Substitutions in a minibinder against a MazG-like domain

The target is an NTP pyrophosphohydrolase MazG-like domain-containing protein from Hyphomicrobiales.

Target sequence: MATITELTERVEQVSALYAERCDIRRDADWYLLKLQEEAGELVAEHLRSSGRGRVGERPEAALRAALEDEAADLLAQVLLFCRHNQIDVEAALERKWFAHLKRLDIAR

Starting binder sequence: GFTFELNLSREEARQLRDFWSVGYRAVAILAKNPDNADKTLRADGVELSLEEYLEYMRAFIDENERAIQ

Modelled complex:
């Protein structure tokens, strides 16, 4: 099972190569703009795959694949943002989310 | 122009309008930074300038507003 760190490094390698080939400056604003882009794309594909948006002539399997791709794109951009800002994602998840698992055990 | 052909309940349209309005304001702020003048964002497979992307976002917001009415 890949760790968050391992996924982040692989995503960074792809993003850095693409940025070099396409002459993209990945400055602080770029990460924010890309987060907005990918969130919008995921919403659009979800609306299409749930019958609330235009699907055109695309078969259901293609809509599903596009939804999966946009989810991966958004995750990749979140990992890149966190890397750029030196955010320890696992520590933040532990503090903000996983701590609540102990409350569920206590309520028993 | 951009078209979306959405099939949403009034409540779903209101939530999408509100979500995209926050994003629109963020992109609008960043677009005023001259360091971003050459940046593009992709919408539905098409690379757009930030001004074009703002037009795209506004069109989506307006479509949802129309569905709320």
């Amino acid at each position: 099972m890949a760790t968050i760190t391992e996924l982040t490094e692989r995503v960074e390698q792809v993003s850095a190569l693409y940025a070099e080939r396409c002459d993209i400056r990945r400055d602080a604003d770029w990460y924010l703009l890309k987060l907005q882009e990918e969130a919008g794309e995921l919403v659009a594909e979800h609306l299409r795959s749930s019958g609330r948006g235009r699907v055109g002539e695309r078969p259901e399997a293609a809509l599903r694949a596009a939804l999966e791709d946009e989810a991966a794109d958004l995750l990749a951009q979140v990992l890149l943002f966190c890397r750029h800002n030196q955010i320890d994602v696992e520590a933040a998840l532990e503090r903000k989310w996983f701590a609540h698992l102990k409350r569920l055990d206590i309520a028993r | 122009g951009f078209t979306f052909e959405l099939n949403l309940s009034r409540e779903e349209a209101r939530q999408l309008r509100d979500f995209w309005s926050v994003g629109y304001r963020a992109v609008a702020i960043l677009a005023k930074n001259p360091d971003n003048a050459d940046k593009t964002l992709r919408a539905d497979g098409v690379e757009l300038s930030l001004e074009e992307y703002l037009e795209y976002m506004r069109a989506f917001i307006d479509e949802n507003e129309r569905a709320i009415q």

All structures here are computed, and the effects on binding are estimates that no experiment has tested.

Trial 1. V27Y replaces a valine in the binder's first helix that rests against target L33 and Q36. The substitution is predicted to impair binding. Tyrosine meets the same residues and gains nothing, so its ring is probably too bulky for a space that suits valine. The starting design remains the current lead.

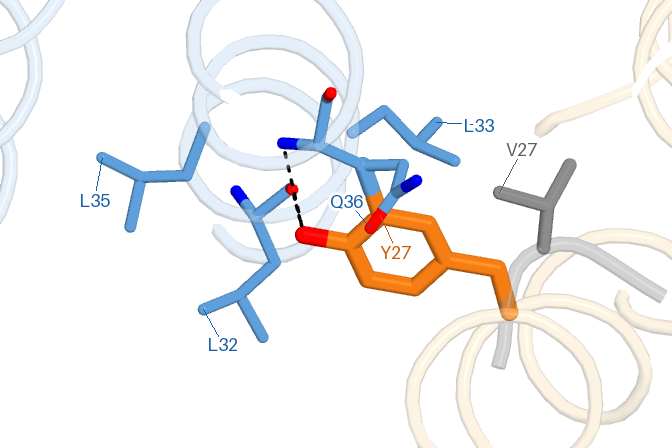
V27Y beside target L32, L33, L35 and Q36, with the old side chain gray, the new one orange and target residues blue. Throughout, dashed lines are the polar contacts of just the one model drawn; the text counts only contacts that most of the models share.

Trial 2. L30E changes a first-helix leucine lying against target D29, L32 and L33, and D35E lengthens a loop aspartate with a backbone hydrogen bond to target R25. Together they are predicted to impair binding severely. The old contacts persist, but binder E30 now sits near target D29, and binder E35 near target D27. Repulsion between these acids and a charge pressed against leucines could both contribute.

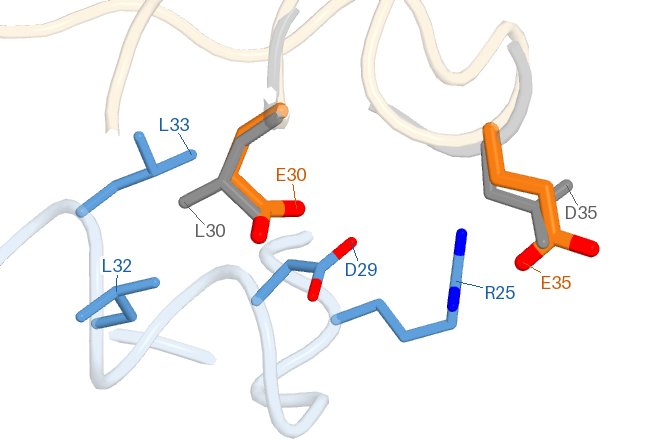
L30E and D35E with target R25, D29, L32 and L33.

Trial 3. E12W and D38S replace two acids that form salt bridges, first-helix E12 with target R52 and loop residue D38 with target R25. Binding is predicted to be impaired. Tryptophan only grazes R52, serine has no lasting contact, and binder N7 loses its backbone hydrogen bond to R52. A looser hold on that target loop is a plausible cause, though neither substitution is isolated.

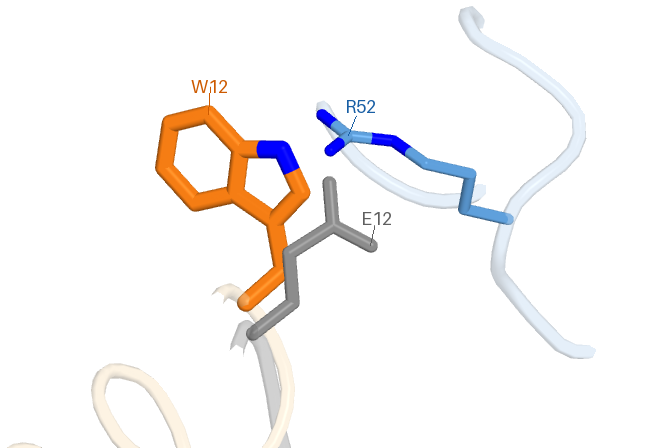
E12W with target R52.

Trial 4. A43G removes a methyl group in the binder's first strand that just brushes target E41. Predicted binding is essentially unchanged, and the starting design stays. Glycine is equally marginal, while neighboring binder D44 loses its bonds to target E41 and R48. A new backbone hydrogen bond from binder E5 to target R54 may compensate.

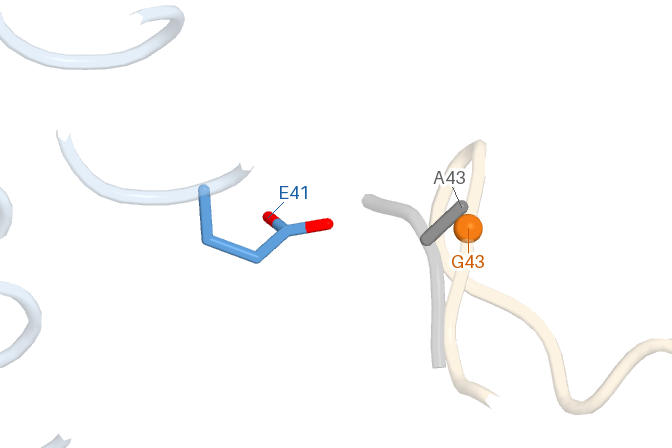
A43G with target E41.

Trial 5. L41M, A43K and E47R alter the binder's strands. L41 lies against target L33, A43 skims target E41, and E47 has no stable target contact. The set is predicted to improve binding and becomes the current lead. Methionine keeps L33 and also reaches target Q36 and E37, while binder K43 and R47 approach the like charges of target R48 and K34, respectively. Broader packing by the flexible methionine may outweigh that repulsion, or extra positive charge may suit this acidic helix; the trial cannot separate them.

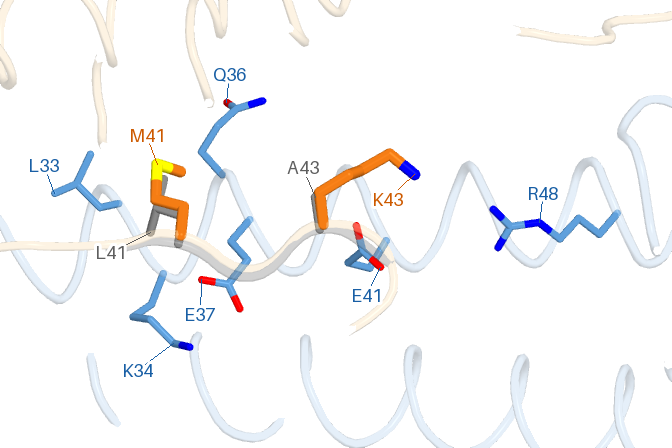
L41M and A43K with target L33, K34, Q36, E37, E41 and R48.

Trial 6. Y53H exchanges a second-helix tyrosine that makes only glancing contact with target Q36 and E37. No appreciable change in binding is predicted, and the substitution is not kept. Histidine makes no consistent contact, suggesting that the tyrosine contributes little directly.

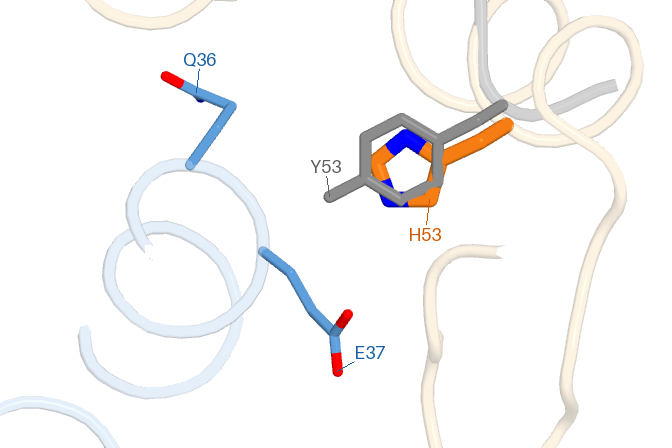
Y53H with target Q36 and E37.

Trial 7. E5Y and K39W put aromatic rings in two binder loops. E5 lies against target R54, with a hydrogen bond between their backbones. K39 bridges to target D27 and rests on W30 and L33, close to the like charge of R25. The pair is predicted to impair binding greatly. The model finds no reliable bound arrangement, so contacts cannot explain the result. Chemically, tryptophan cannot replace lysine's salt bridge, but the tyrosine may also matter.

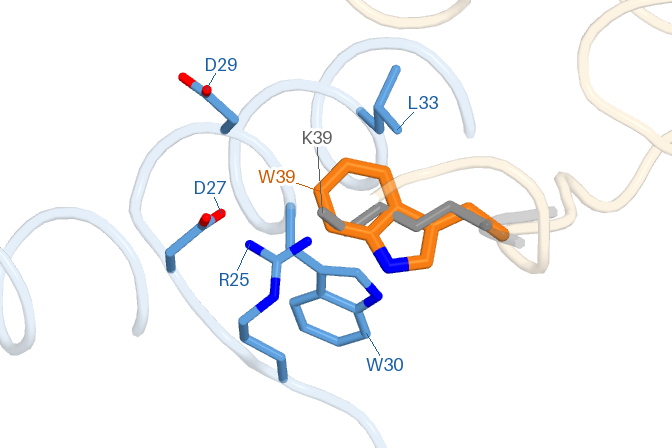
K39W with target R25, D27, D29, W30 and L33.

Trial 8. E5R and N7D change loop residues whose backbones pair with target R54 and R52, respectively, while L30M changes the leucine on target D29, L32 and L33. The combination is predicted to impair binding. Methionine preserves the leucine's contacts, but binder R5 and D7 lose the backbone pairing and scarcely reach the target. That loss is the likelier cause, perhaps encouraged by placing arginine beside an arginine-rich loop.

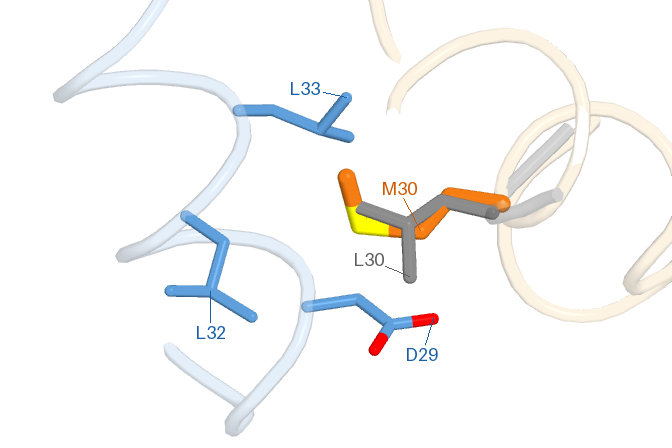
L30M with target D29, L32 and L33.

Trial 9. E5W, R47T and Y53L replace the binder glutamate on target R54, the second-strand arginine near target K34, and the tyrosine skimming target Q36 and E37. A large impairment of binding is predicted. Tryptophan settles against target A44, L47 and G53, while threonine and leucine have no lasting contacts. Backbone pairing with target R54 and R52 shifts from binder positions 5 and 7 to F4 and L6. This slip in register may cost more than the new packing provides, though the other substitutions could share responsibility.

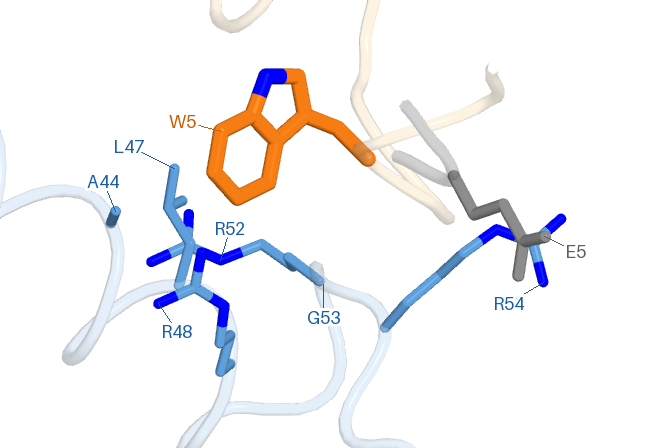
E5W with target A44, L47, R48, R52, G53 and R54.

Trial 10. G23R adds a long side chain to the binder's first helix, where glycine hardly reaches target Q36. It is predicted to improve binding and joins the current lead. Arginine lies along Q36 and hydrogen bonds to both its side chain and its backbone, although binder M57 loses contact with that glutamine. The gain probably comes from filling vacant space with a side chain that can donate hydrogen bonds at its tip.

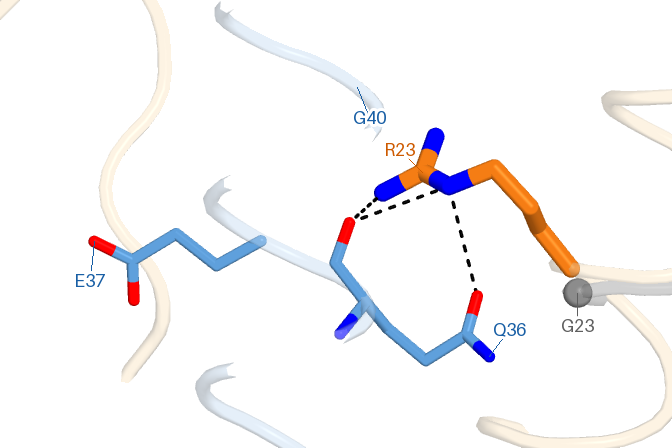
G23R with target Q36, E37 and G40.

Trial 11. V27L enlarges the valine on target L33 and Q36. R47I removes an arginine that, in the current lead, forms a salt bridge with target E37 while remaining near K34. These substitutions are predicted to impair binding. Leucine loses Q36 and only brushes L33, and isoleucine makes no stable contact. A poorer fit at position 27 would agree with trial 1, but the missing salt bridge is also a candidate.

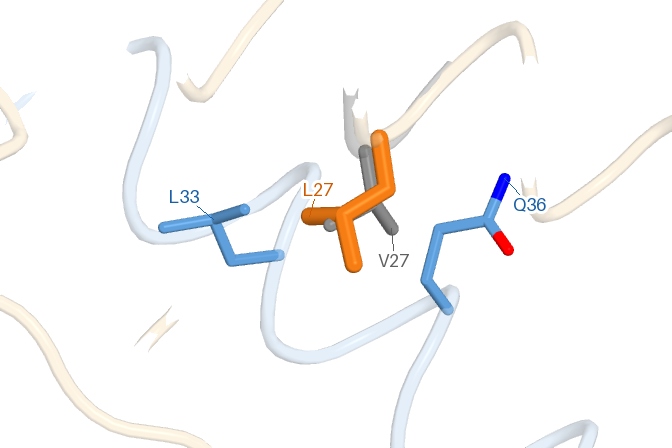
V27L with target L33 and Q36.

Trial 12. F19H changes a first-helix phenylalanine on target V43, K39R changes the lysine contacting target D27, W30 and L33, and L50D changes a second-helix leucine on target L33. Predicted binding is heavily impaired. No dependable complex emerges, leaving the cause unresolved. Putting polar groups into two hydrophobic contacts is a reasonable suspect, especially the aspartate facing L33.

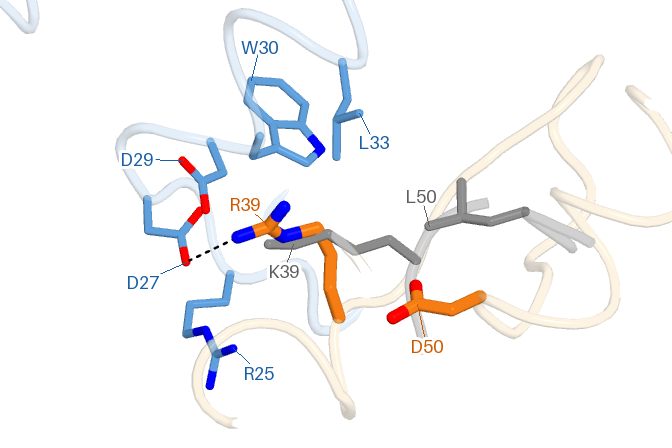
K39R and L50D with target R25, D27, D29, W30 and L33.

Trial 13. R23Y swaps the binder arginine hydrogen bonded to target Q36 for an aromatic residue. This is predicted to impair binding sharply. Tyrosine still lies against Q36 but forms none of the hydrogen bonds. Filling the space appears insufficient, and the rigid ring probably cannot place its hydroxyl where it is needed.

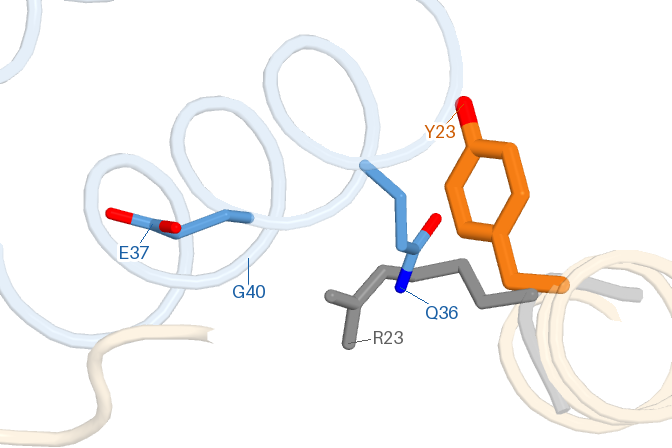
R23Y with target Q36, E37 and G40.

Trial 14. R23N puts a short amide in place of the same arginine, which engages both the side chain and backbone of target Q36. The prediction is that binding is strongly impaired. Asparagine keeps the packing and side-chain hydrogen bond but misses the backbone, and binder V27 loses contact with target L33. Taken with trial 13, this suggests that arginine's reach to the backbone matters, and possibly its charge as well.

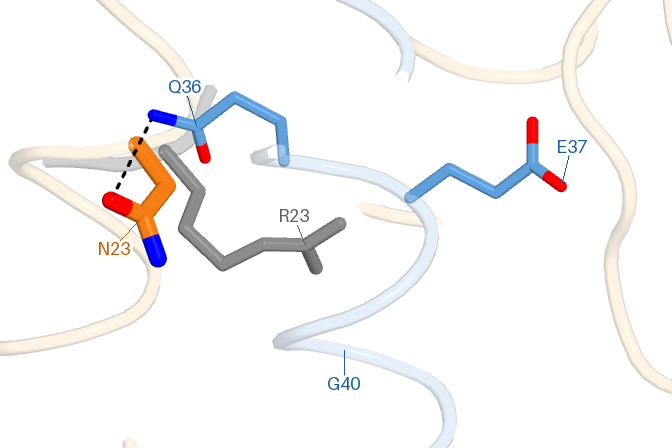
R23N with target Q36, E37 and G40.

Trial 15. D35E and N36P alter adjacent binder loop residues. D35 has a backbone hydrogen bond to target R25, and N36 rests on and hydrogen bonds to target D29. The pair is predicted to impair binding substantially. Glutamate trades its hydrogen bond for a salt bridge with R25 but approaches the like charge of target D27, and proline loses D29. Proline cannot donate a hydrogen bond and may distort the loop. D35E also appears in trial 2, however, so it may contribute in both cases.

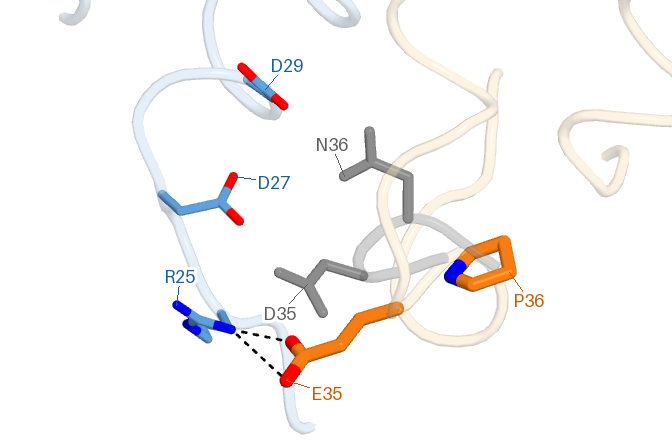
D35E and N36P with target R25, D27 and D29.

Trial 16. D38A removes the binder aspartate that bridges to target R25, and K43E reverses a charge near target R48. Binding is predicted to stay about level, so the current lead stands. Alanine has no stable contact, and binder E43 only grazes target E41. Either the salt bridge matters little, or relief of the repulsion with R48 offsets its loss.

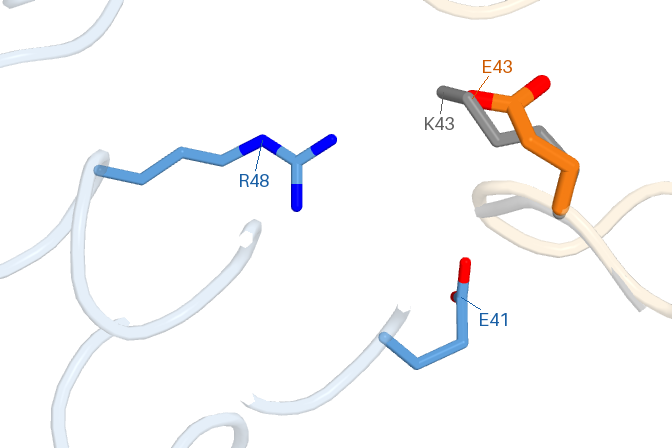
K43E with target E41 and R48.

Trial 17. K43V replaces the binder lysine near target R48, and A67L enlarges a second-helix alanine with no regular target contact. The two are predicted to improve binding, and both enter the current lead. Binder V43 nestles against target E41 without the repulsion from R48, and binder D44 no longer crowds the charge of E41. Valine also suits a strand. It offers the more direct explanation, but an indirect effect of L67, which still makes no steady contact, cannot be excluded.

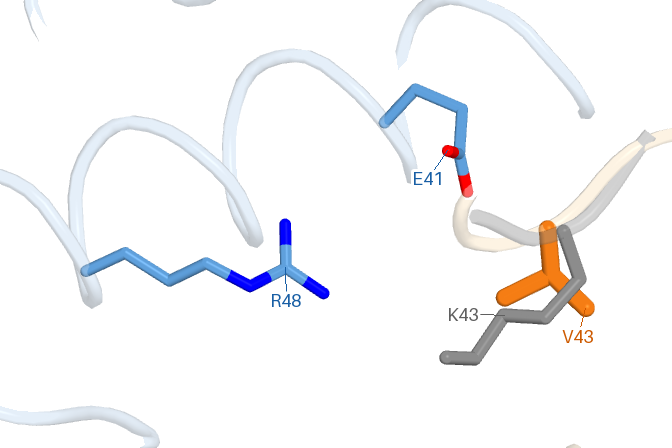
K43V with target E41 and R48.

Trial 18. L6A shortens a loop leucine that skims target R52 and G53, and E12T replaces the glutamate bridging to R52. R42T replaces a first-strand arginine that forms salt bridges with target E37, E38, E41, E70 and D73. Collectively they are predicted to impair binding by a wide margin. Binder T42 retains only a backbone hydrogen bond to E37, A6 loses contact, T12 hardly reaches R52, and N7 loses its bonds to target G51 and R52. Leaving the acidic cluster without its counter-charge is probably costly, but the loop contacts disappear at the same time.

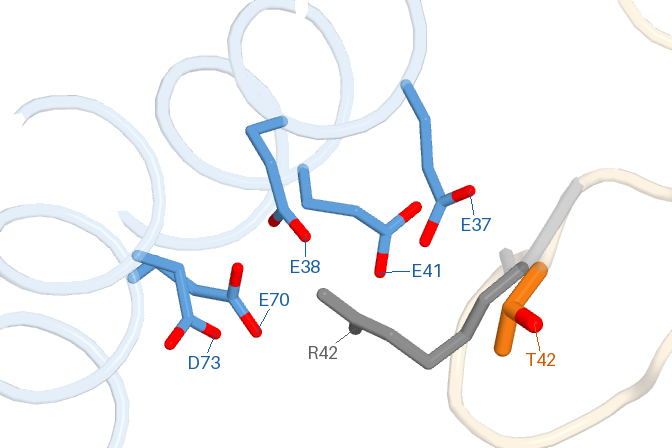
R42T with target E37, E38, E41, E70 and D73.

Trial 19. L8K changes a binder loop leucine lying against target R52, and D38R reverses the charge that pairs with target R25. They are predicted to impair binding drastically. Neither new side chain holds a contact, and binder E5 and N7 lose interactions with target R54 and R52. Each substitution puts a positive charge where a target arginine sits close by, so repulsion is a likely explanation.

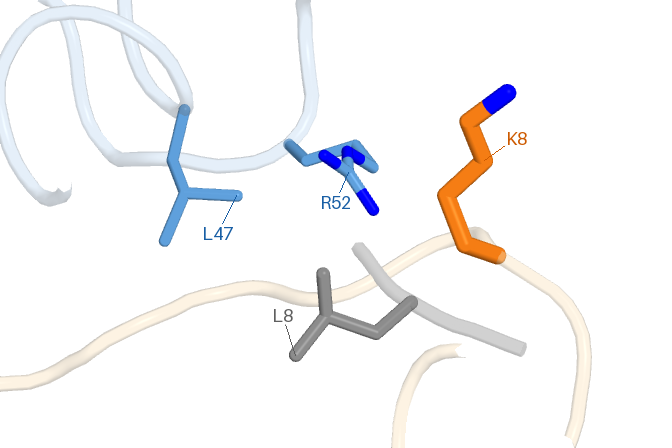
L8K with target L47 and R52.

The best design overall is the current lead from trial 17, carrying G23R, L41M, A43V, E47R and A67L. It is predicted to bind far better than the starting design, and its interface is modeled with confidence.

Final binder sequence: GFTFELNLSREEARQLRDFWSVRYRAVAILAKNPDNADKTMRVDGVRLSLEEYLEYMRAFIDENERLIQ

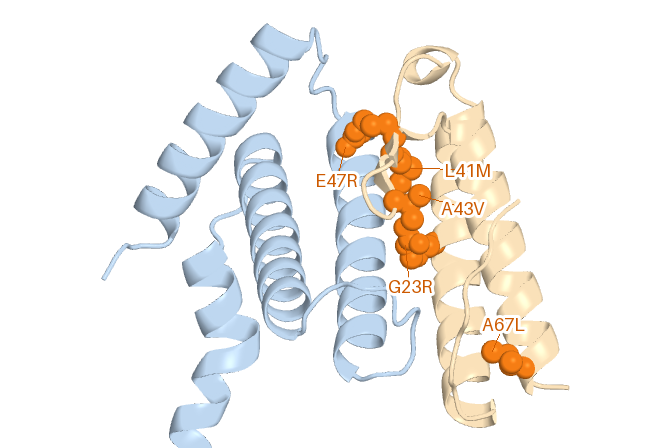
The final complex, with the target pale blue, the binder pale orange and side chains that differ from the start shown as orange spheres.

The predictions favor hydrophobic cover along the target helix. Binder V27, L30, M41 and L50 surround target L33, while binder L16, F19 and W20 meet target L47, V43 and G40. Position 27 appears to prefer compact valine. At position 23, the clearest single preference is for arginine, which reaches both the side chain and backbone of target Q36 as neither tyrosine nor asparagine does.

The modeled polar contacts favor complementary charges, though the evidence comes from combined substitutions. Binder R42 faces the acidic cluster around target E37, supported by R47, and binder K39 pairs with target D27. Binder N33 and N36 donate hydrogen bonds to target D29. At the target's R52 loop, the favored arrangement keeps leucine at binder position 8, an acid at 12 and the backbone pairing of N7. Valine is favored at binder position 43, while position 53 tolerates histidine.

The predictions argue against acids at binder positions 30 and 50, positive charges facing target R25, R52 or R54, bulky aromatics at binder positions 5, 12, 27 and 39, and changes to the loop pair D35 and N36. Among these, only the aromatic at position 27 is tested alone.